# Fitting a minibinder to the exposed strand of a MaoC-like domain

A phenylalanine is the landmark of this site on a MaoC-like domain-containing protein. It sits on an exposed β-strand, with a nonpolar patch on one side and a lysine- and arginine-rich loop beyond the strand's other end. All structures here are models, and every effect on binding comes from a calculation on the interface, with nothing measured in the lab.

Target: MPAPRCLPARDRRAPNAATRQAGVDDAMGLYFEDFTDELRVVTRGRTVGEGDITLFSGLSGDFNPLHVDAEYCATTPFGERIAHGPLTLAMAIGLMSQQNLIDATTMGLLDLHWSFSGPVRIGDTVHAIVTTVERKPARKPDRGVVTLKLAVVNQRGEQVQTGQMKLLMKRRDQDPNRC

Starting binder: DDLLAYALGVPPEFAEQFPPMPKDDEDDDELEKLENMDPGTPTRPIVYLNVEKDDDGNEKATIRIRMVVVD

Here is the predicted structure of the unmutated complex.
């Protein structure tokens, strides 16, 4: 993976979450300090296609008829094929990543807690709303834990999934590769 | 259970094979190890699955994936 492009020893203010969403050339995500209580990011939308479900079935080995058998689904309360819950979860994380919140500044995913409350159908468009739940400095000074909440919302405004992620995030003043 | 199949893509009869969901307020010495681990420390996931009814009687499927340090 190429190193993020950055300027050496500069006095520019570190951008906050709102200003970084517009930067096309910025390869660094947010640092621990940037995930303030006011952080709220609304991602782009992504439409779930039949091809997405087919590819995920092949990748995962999950060919449950709820995802692949339209005739079976016609007899269920869903009425039609629905996306795998984990497929939509993965899409939500991808939508968050496209907002450049976590690239190169995340040290790891520590915990994921995710709830599925509604179906996602072929043709639905989902987006994610990301907010900070809490920040906790770690004992080591170069990092801290950020708990993020993600709400996955469809084109009708319905929340179909919600989750929390605990991410181990670099701290800005302790990152030798800081931009 | 179709809700469980929706959430995980697994047959409902396998749900009992997952460990019980940890409580939200439990202290977790494993999380402390994770927060302070060196780069490259091996970790593994523990997967939890639960299906519960909310106060309105609607079913909600919940997955939790918690990383632990491999000793």
């Amino acid at each position: 993976m190429p190193a993020p492009r950055c300027l050496p020893a500069r006095d520019r203010r570190a951008p906050n979450a709102a200003t970084r969403q517009a930067g096309v050339d910025d390869a660094m995500g947010l640092y621990f300090e940037d995930f303030t209580d006011e952080l709220r990011v609304v991602t782009r939308g992504r439409t779930v296609g039949e091809g997405d479900i087919t590819l995920f079935s092949g990748l995962s080995g999950d060919f449950n008829p709820l995802h692949v058998d339209a005739e079976y689904c016609a007899t269920t309360p869903f009425g039609e094929r629905i996306a795998h819950g984990p497929l939509t979860l993965a899409m939500a994380i991808g939508l968050m990543s496209q907002q450049n919140l976590i690239d190169a500044t995340t040290m790891g995913l520590l915990d994921l807690h995710w709830s599925f409350s509604g179906p996602v159908r072929i043709g639905d468009t989902v987006h994610a709303i990301v907010t900070t739940v809490e920040r906790k400095p770690a004992r080591k000074p170069d990092r801290g834990v950020v708990t993020l909440k993600l709400a996955v919302v469809n084109q009708r405004g319905e929340q179909v999934q919600t989750g929390q992620m605990k991410l181990l995030m670099k701290r800005r003043d302790q990152d030798p590769n800081r931009c | 259970d179709d809700l469980l199949a929706y959430a995980l893509g697994v047959p409902p009869e396998f749900a009992e094979q997952f460990p019980p969901m940890p409580k939200d307020d439990e202290d977790d010495d494993e999380l402390e190890k994770l927060e302070n681990m060196d780069p490259g420390t091996p970790t593994r996931p523990i997967v939890y699955l639960n299906v519960e009814k909310d106060d309105d009687g609607n079913e909600k499927a919940t997955i939790r994936i918690r990383m632990v340090v491999v000793d």

That phenylalanine is the target's Phe116. The binder's second strand pairs with the target from Leu110 to Phe116, its first helix lies against Phe116 and the nearby patch, and its third helix reaches the basic loop at Arg139 and Lys140. Each round alters the binder and is compared with the reference, the best design so far, beginning with the starting sequence.

## The third helix and the paired strand

Round 1 tries K33A, and predicted affinity is essentially unchanged. Neither lysine nor alanine makes a steady target contact from this spot on the third helix, so there is little to gain or lose. The reference keeps Lys33.

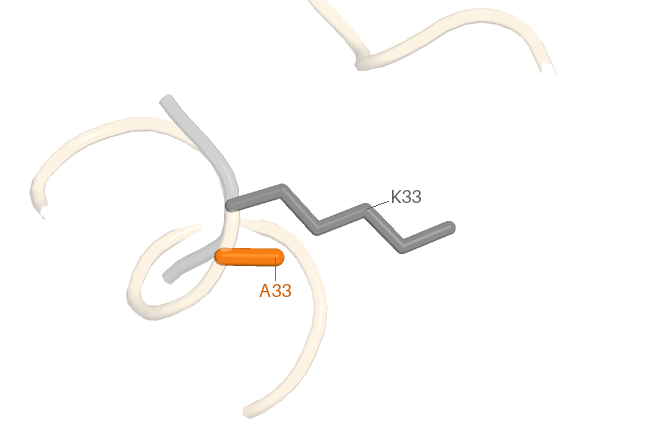
K33A, with no target residue near enough to draw; close-ups show the old side chain in gray, the new one in orange and target residues in blue. The close-ups each come from a single predicted structure, whose polar contacts are dashed; the text counts only contacts that most of the models share.

R66P, in round 2, is predicted to destabilize the complex severely. The binder's Arg66 forms a salt bridge with the target's Asp111, whereas the proline variant cannot be placed on the target with confidence. Proline lacks a backbone NH and fits poorly within a β-strand, so the likely problem is damage to the pairing strand itself. Arg66 stays.

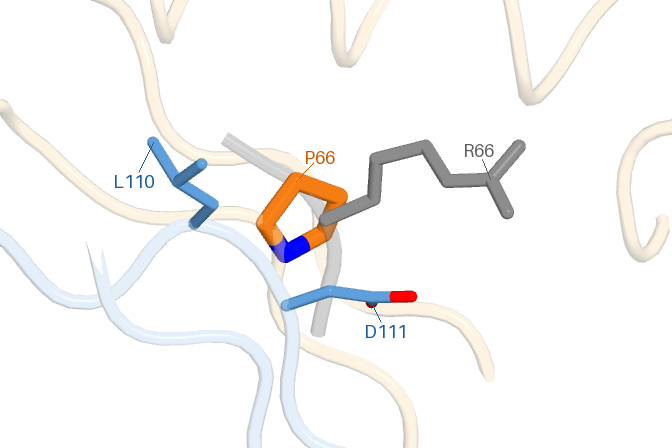
R66P beside target residues Leu110 and Asp111.

## The aromatic patch

Round 3 combines Y6W, D27I and P39E, and predicted affinity increases. On the first helix, Tyr6 lies against the target's Ile82, Gly118 and Pro119 and hydrogen-bonds to the backbone at Gly85 and Gly118. Trp6 gives up those bonds but keeps the packing and extends it to Phe78 and Phe116, plausibly because its larger ring covers more nonpolar surface.

In the third helix, Ile27 grazes the target's Asp111 and Lys166, where Asp27 had no lasting contact. Loop position 39 stays clear of the target. Elsewhere, the binder's Asp24 gains a salt bridge to Lys166 and Arg66 loses its bridge to Asp111. No substitution can be credited alone, and all three enter the reference.

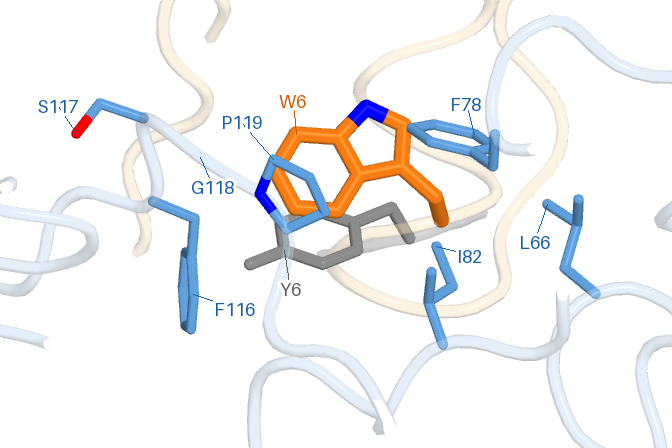
Y6W among target residues Phe78, Ile82, Phe116, Gly118 and Pro119.

## The strand around Asp111

Round 4 brings L31M, A61S and R64I, which together are predicted to destabilize the complex. In the third helix, Met31 retains leucine's contact with the target's Leu110 but not with Lys166. On the paired strand, Ser61 loses alanine's backbone bond and packing with Phe116, and Ile64 still touches His113 but cannot replace arginine's salt bridge to Asp111. The binder also shifts, drawing Trp6 away from Phe78, Ile82 and Gly118. Any of these could contribute, and the set is dropped.

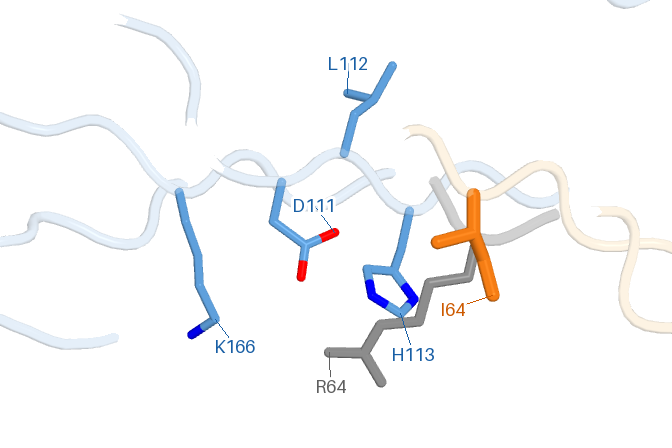
R64I near target residues Asp111, Leu112, His113 and Lys166.

With R64L alone in round 5, predicted affinity decreases. Leucine rests against the target's His113 as arginine does, but the Asp111 salt bridge disappears, along with the one from the binder's Asp24 to Lys166. Nonpolar contact with the histidine seems insufficient without the positive charge, so Arg64 remains.

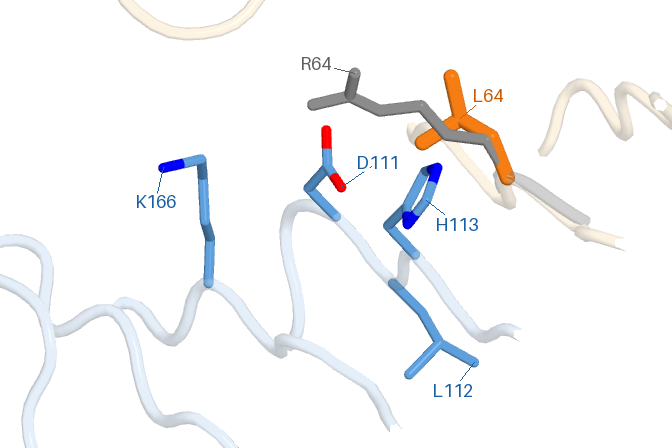
R64L with Asp111, Leu112, His113 and Lys166 of the target.

Round 6 reverses the charge with R64E, and this is predicted to destabilize the complex. Glutamate preserves the His113 contact but puts a negative charge beside the target's Asp111, and the Asp24 bridge is again lost. All three replacements for Arg64 keep the histidine and lose the aspartate pairing, which points to that salt bridge as the useful feature. The reference is unchanged.

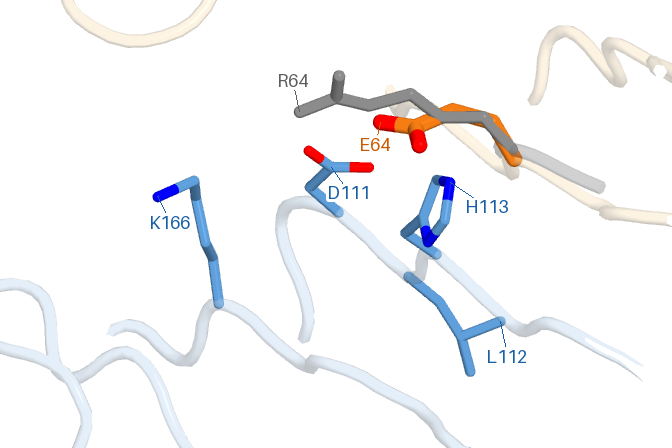
R64E alongside the target's Asp111, Leu112, His113 and Lys166.

## The basic loop

Predicted affinity decreases with N36P in round 7. Near the end of the third helix, Asn36 leans on the target's Arg139 and hydrogen-bonds to the backbone of Arg139 and Lys140. Proline keeps only a bond from its own backbone to Lys140. The binder's Asp24 also loses Lys166, and its Asp28 comes near the like-charged Glu134 of the target. Proline is not adopted.

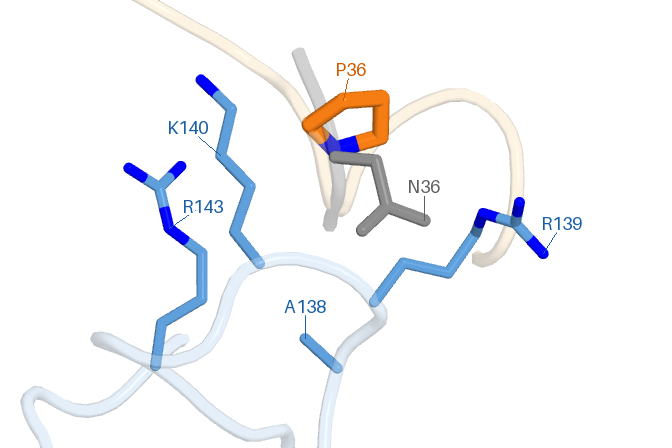
N36P facing target residues Ala138, Arg139, Lys140 and Arg143.

Round 8 tests N36L, with no appreciable change in predicted affinity. Leucine sheds the same local contacts as proline and keeps the same backbone bond to the target's Lys140. The asparagine side chain therefore looks dispensable, and proline's penalty more likely comes from its constraint on the helix. Asn36 stays in the reference.

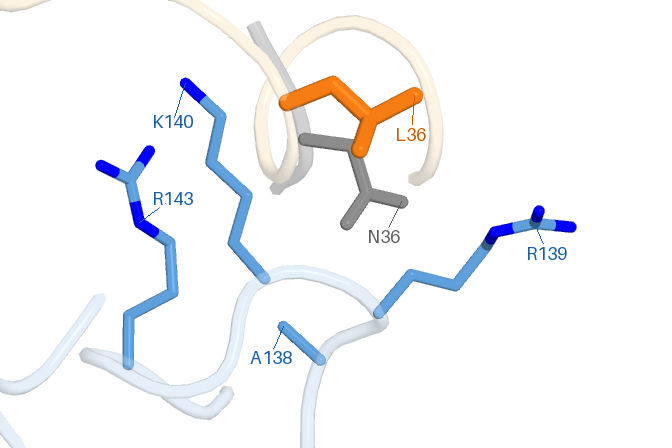
N36L next to the target's Ala138, Arg139, Lys140 and Arg143.

E35A, in round 9, is predicted to stabilize the complex. The binder's Glu35 forms a salt bridge with the target's Lys136, lies against Ala138 and Val145, and bonds through its backbone to Arg143. Alanine only brushes Ala138, Arg143, Val145 and Leu168, while the binder's Ile27 settles against Lys166. The contacts do not readily explain the gain, though holding a carboxylate against nonpolar residues may cost more than the bridge returns. Ala35 joins the reference.

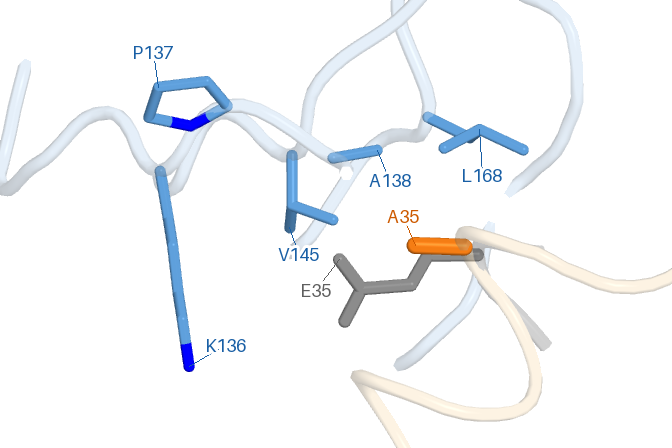
E35A amid target residues Lys136, Pro137, Ala138, Val145 and Leu168.

In round 10, D38S leaves predicted affinity about where it was. Asp38, in the binder loop after the third helix, pairs with the target's Lys140, which serine scarcely reaches. Water competes well for exposed charges, which may be why this bridge counts for little. The substitution is not kept.

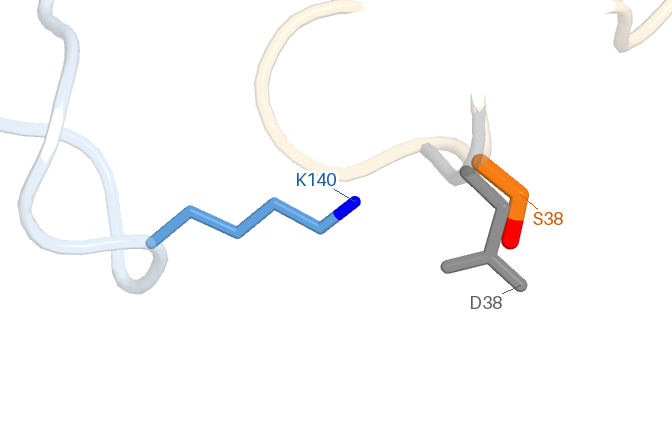
D38S and the target's Lys140.

## Around Phe116

Round 11 introduces A61E, and the predicted stability of the complex holds steady. Glutamate loses alanine's packing against the target's Phe116 but preserves the backbone hydrogen bond to it, while the binder's Trp6 picks up contact with Phe116 and Ser117. Strand pairing may matter more here than the side chain. The reference retains Ala61.

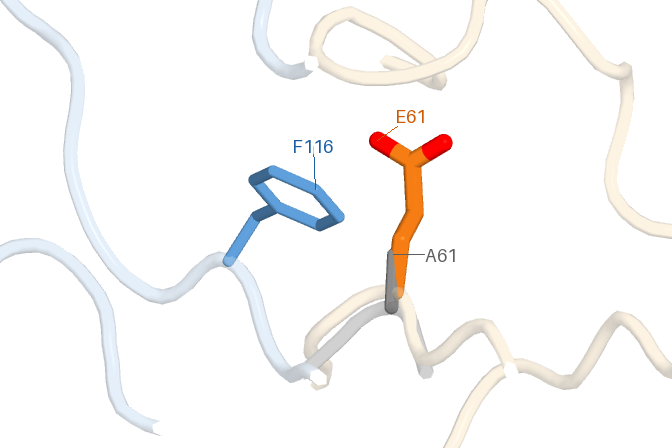
A61E beside the target's Phe116.

A7H makes no clear difference to predicted affinity in round 12. Both residues at this first-helix position bond through the backbone to the target's Gly85 and touch Phe116, and histidine also reaches Gly118. There appears to be room for a ring but no reward for it, so Ala7 stays.

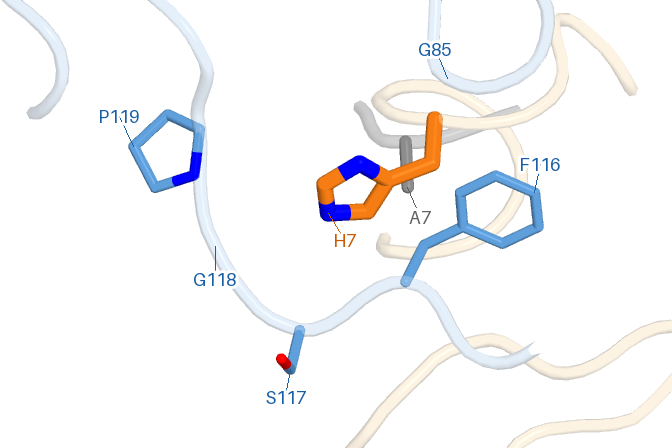
A7H near target residues Gly85, Phe116, Ser117, Gly118 and Pro119.

For L8Q in round 13, the predicted effect is neutral. Glutamine maintains leucine's contact with the target's Phe116 and adds packing and a hydrogen bond at Gly85. The binder's Leu3 gains Thr76, Pro77 and Phe78, but Trp6 loses Phe78, Gly118 and Pro119. These changes along the first helix may cancel out, and Leu8 is retained.

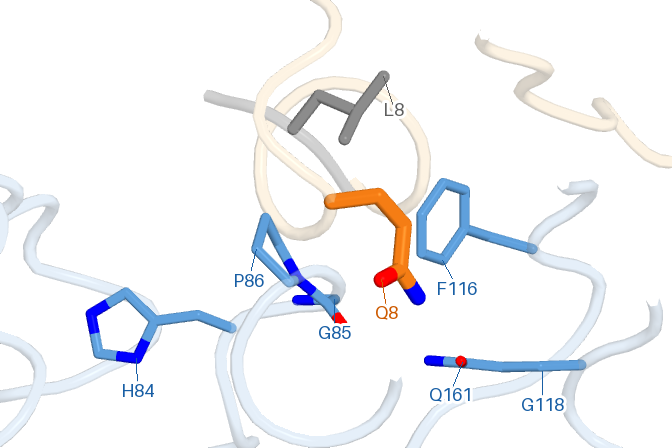
L8Q with the target's His84, Gly85, Pro86 and Phe116.

## The rim at Arg139

Round 14 makes E32T, and predicted affinity hardly moves. Glu32, on the third helix, forms a salt bridge with the target's Arg139, while threonine makes only a glancing contact. As with Asp38, a charge pair at this loop appears optional. The reference keeps Glu32.

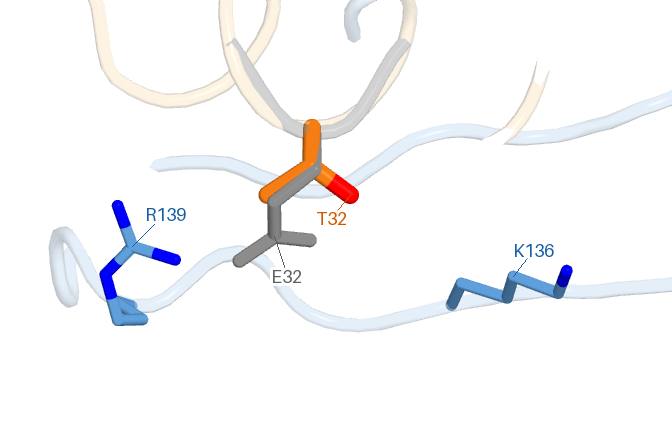
E32T near target residues Lys136 and Arg139.

## The strand around His113 and Ser115

Predicted affinity increases in round 15 with T62A. On the paired strand, Thr62 hydrogen-bonds to the target's Ser115, whereas alanine only skims Trp114, Ser115 and Phe116. Other binder residues gain contacts: Met21 meets His113, Glu52 hydrogen-bonds to it, and Trp6 packs against Phe116, although Ala61 loses its own packing there. The smaller side chain may let its neighbors close in on the histidine. Ala62 is carried forward.

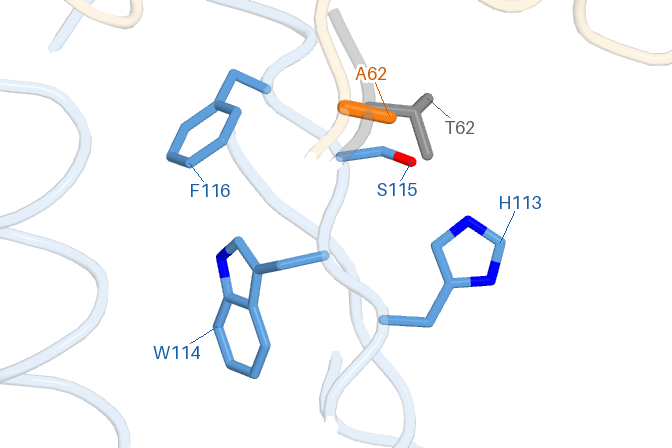
T62A opposite the target's His113, Trp114, Ser115 and Phe116.

Round 16 groups A7N, A35K and A62V, and predicted affinity decreases sharply. Asn7 keeps the backbone bond to the target's Gly85 but loses Phe116. Lys35 trades alanine's backbone bond to Arg143 for a bond to the Pro137 backbone and contact with Ala138 and Val145, bringing positive charge into an already basic region. Val62 presses on Ser115.

The binder also loses the contacts of Met21 with His113, Trp6 with Phe116 and Asp24 with Lys166. Renewed bulk at positions 35 and 62 is a plausible cause, but the three effects cannot be separated. None of the substitutions is kept.

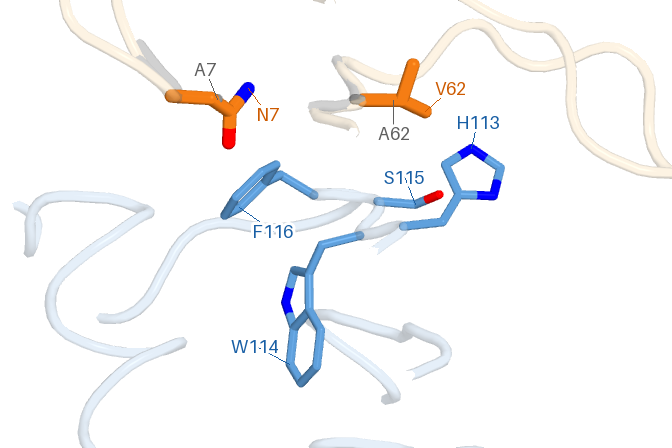
A7N and A62V with target residues His113, Trp114, Ser115 and Phe116.

N58K, in round 17, neither stabilizes nor destabilizes the predicted complex appreciably. Asn58, early in the second strand, has no stable target contact, and lysine just reaches the target's Ser117. The binder's Trp6 loses Phe116 and Met21 loses His113, suggesting that neither contact is essential. Asn58 remains.

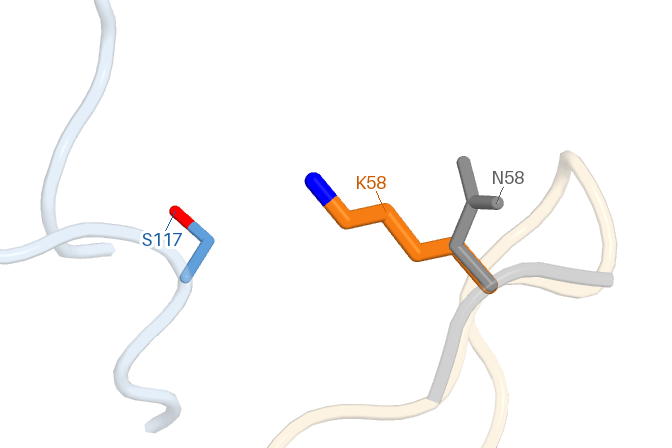
N58K by the target's Ser117.

Round 18 tries E52A, which is predicted to destabilize the complex. Glu52 reaches from the binder's first strand to hydrogen-bond with the target's His113, and alanine makes no lasting contact. With no other contact changing, that bond probably contributes, and it may account for some of the benefit of T62A. Glu52 is kept.

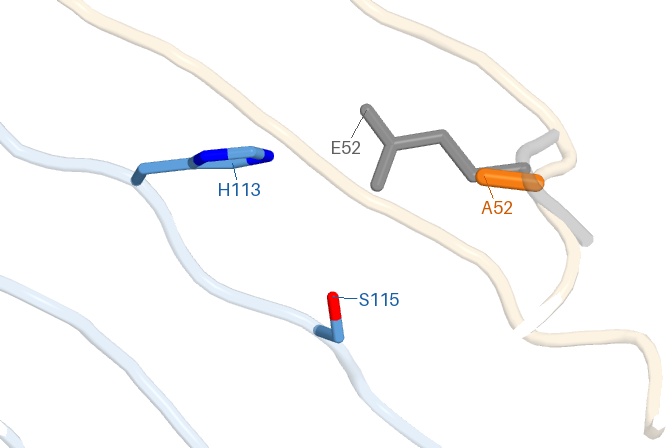
E52A near target residues His113 and Ser115.

## What this target wants

The best design is the reference from round 15, carrying Y6W, D27I, E35A, P39E and T62A. Its predicted affinity is far higher than that of the starting binder, and its interface is modelled with confidence.

Final binder: DDLLAWALGVPPEFAEQFPPMPKDDEIDDELEKLANMDEGTPTRPIVYLNVEKDDDGNEKAAIRIRMVVVD

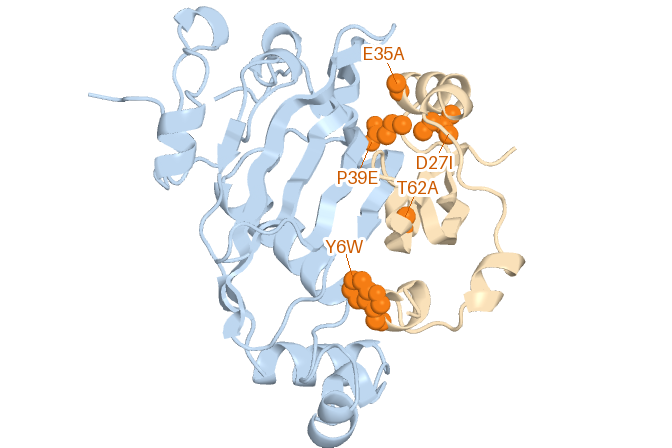
The whole final complex, with the target in pale blue, the binder in pale orange and side chains that differ from the start as orange spheres.

The predictions favor an unbroken binder strand in which positions 61, 63, 65 and 67 pair with the backbone of the target's Phe116, Trp114, Leu112 and Leu110. On and beside that strand, they favor arginine at 64 for Asp111, a hydrogen-bonding glutamate at 52 for His113, and a small residue at 62.

The best model puts a large aromatic at binder position 6 against the target's Phe78, Ile82, Phe116 and Pro119, and nonpolar residues at 27, 31 and 34 around Leu110 and Lys166. Trp6 and Ile27 are supported only as part of a combined change. At the basic loop, alanine at 35 is preferred to glutamate, and the side-chain contacts of 32, 36 and 38 can each be given up at little predicted cost.

The predictions argue against proline at binder positions 36 and 66, a nonpolar or acidic residue at 64, and trimming Glu52 to alanine. The combination of Asn7, Lys35 and Val62 is also strongly disfavored.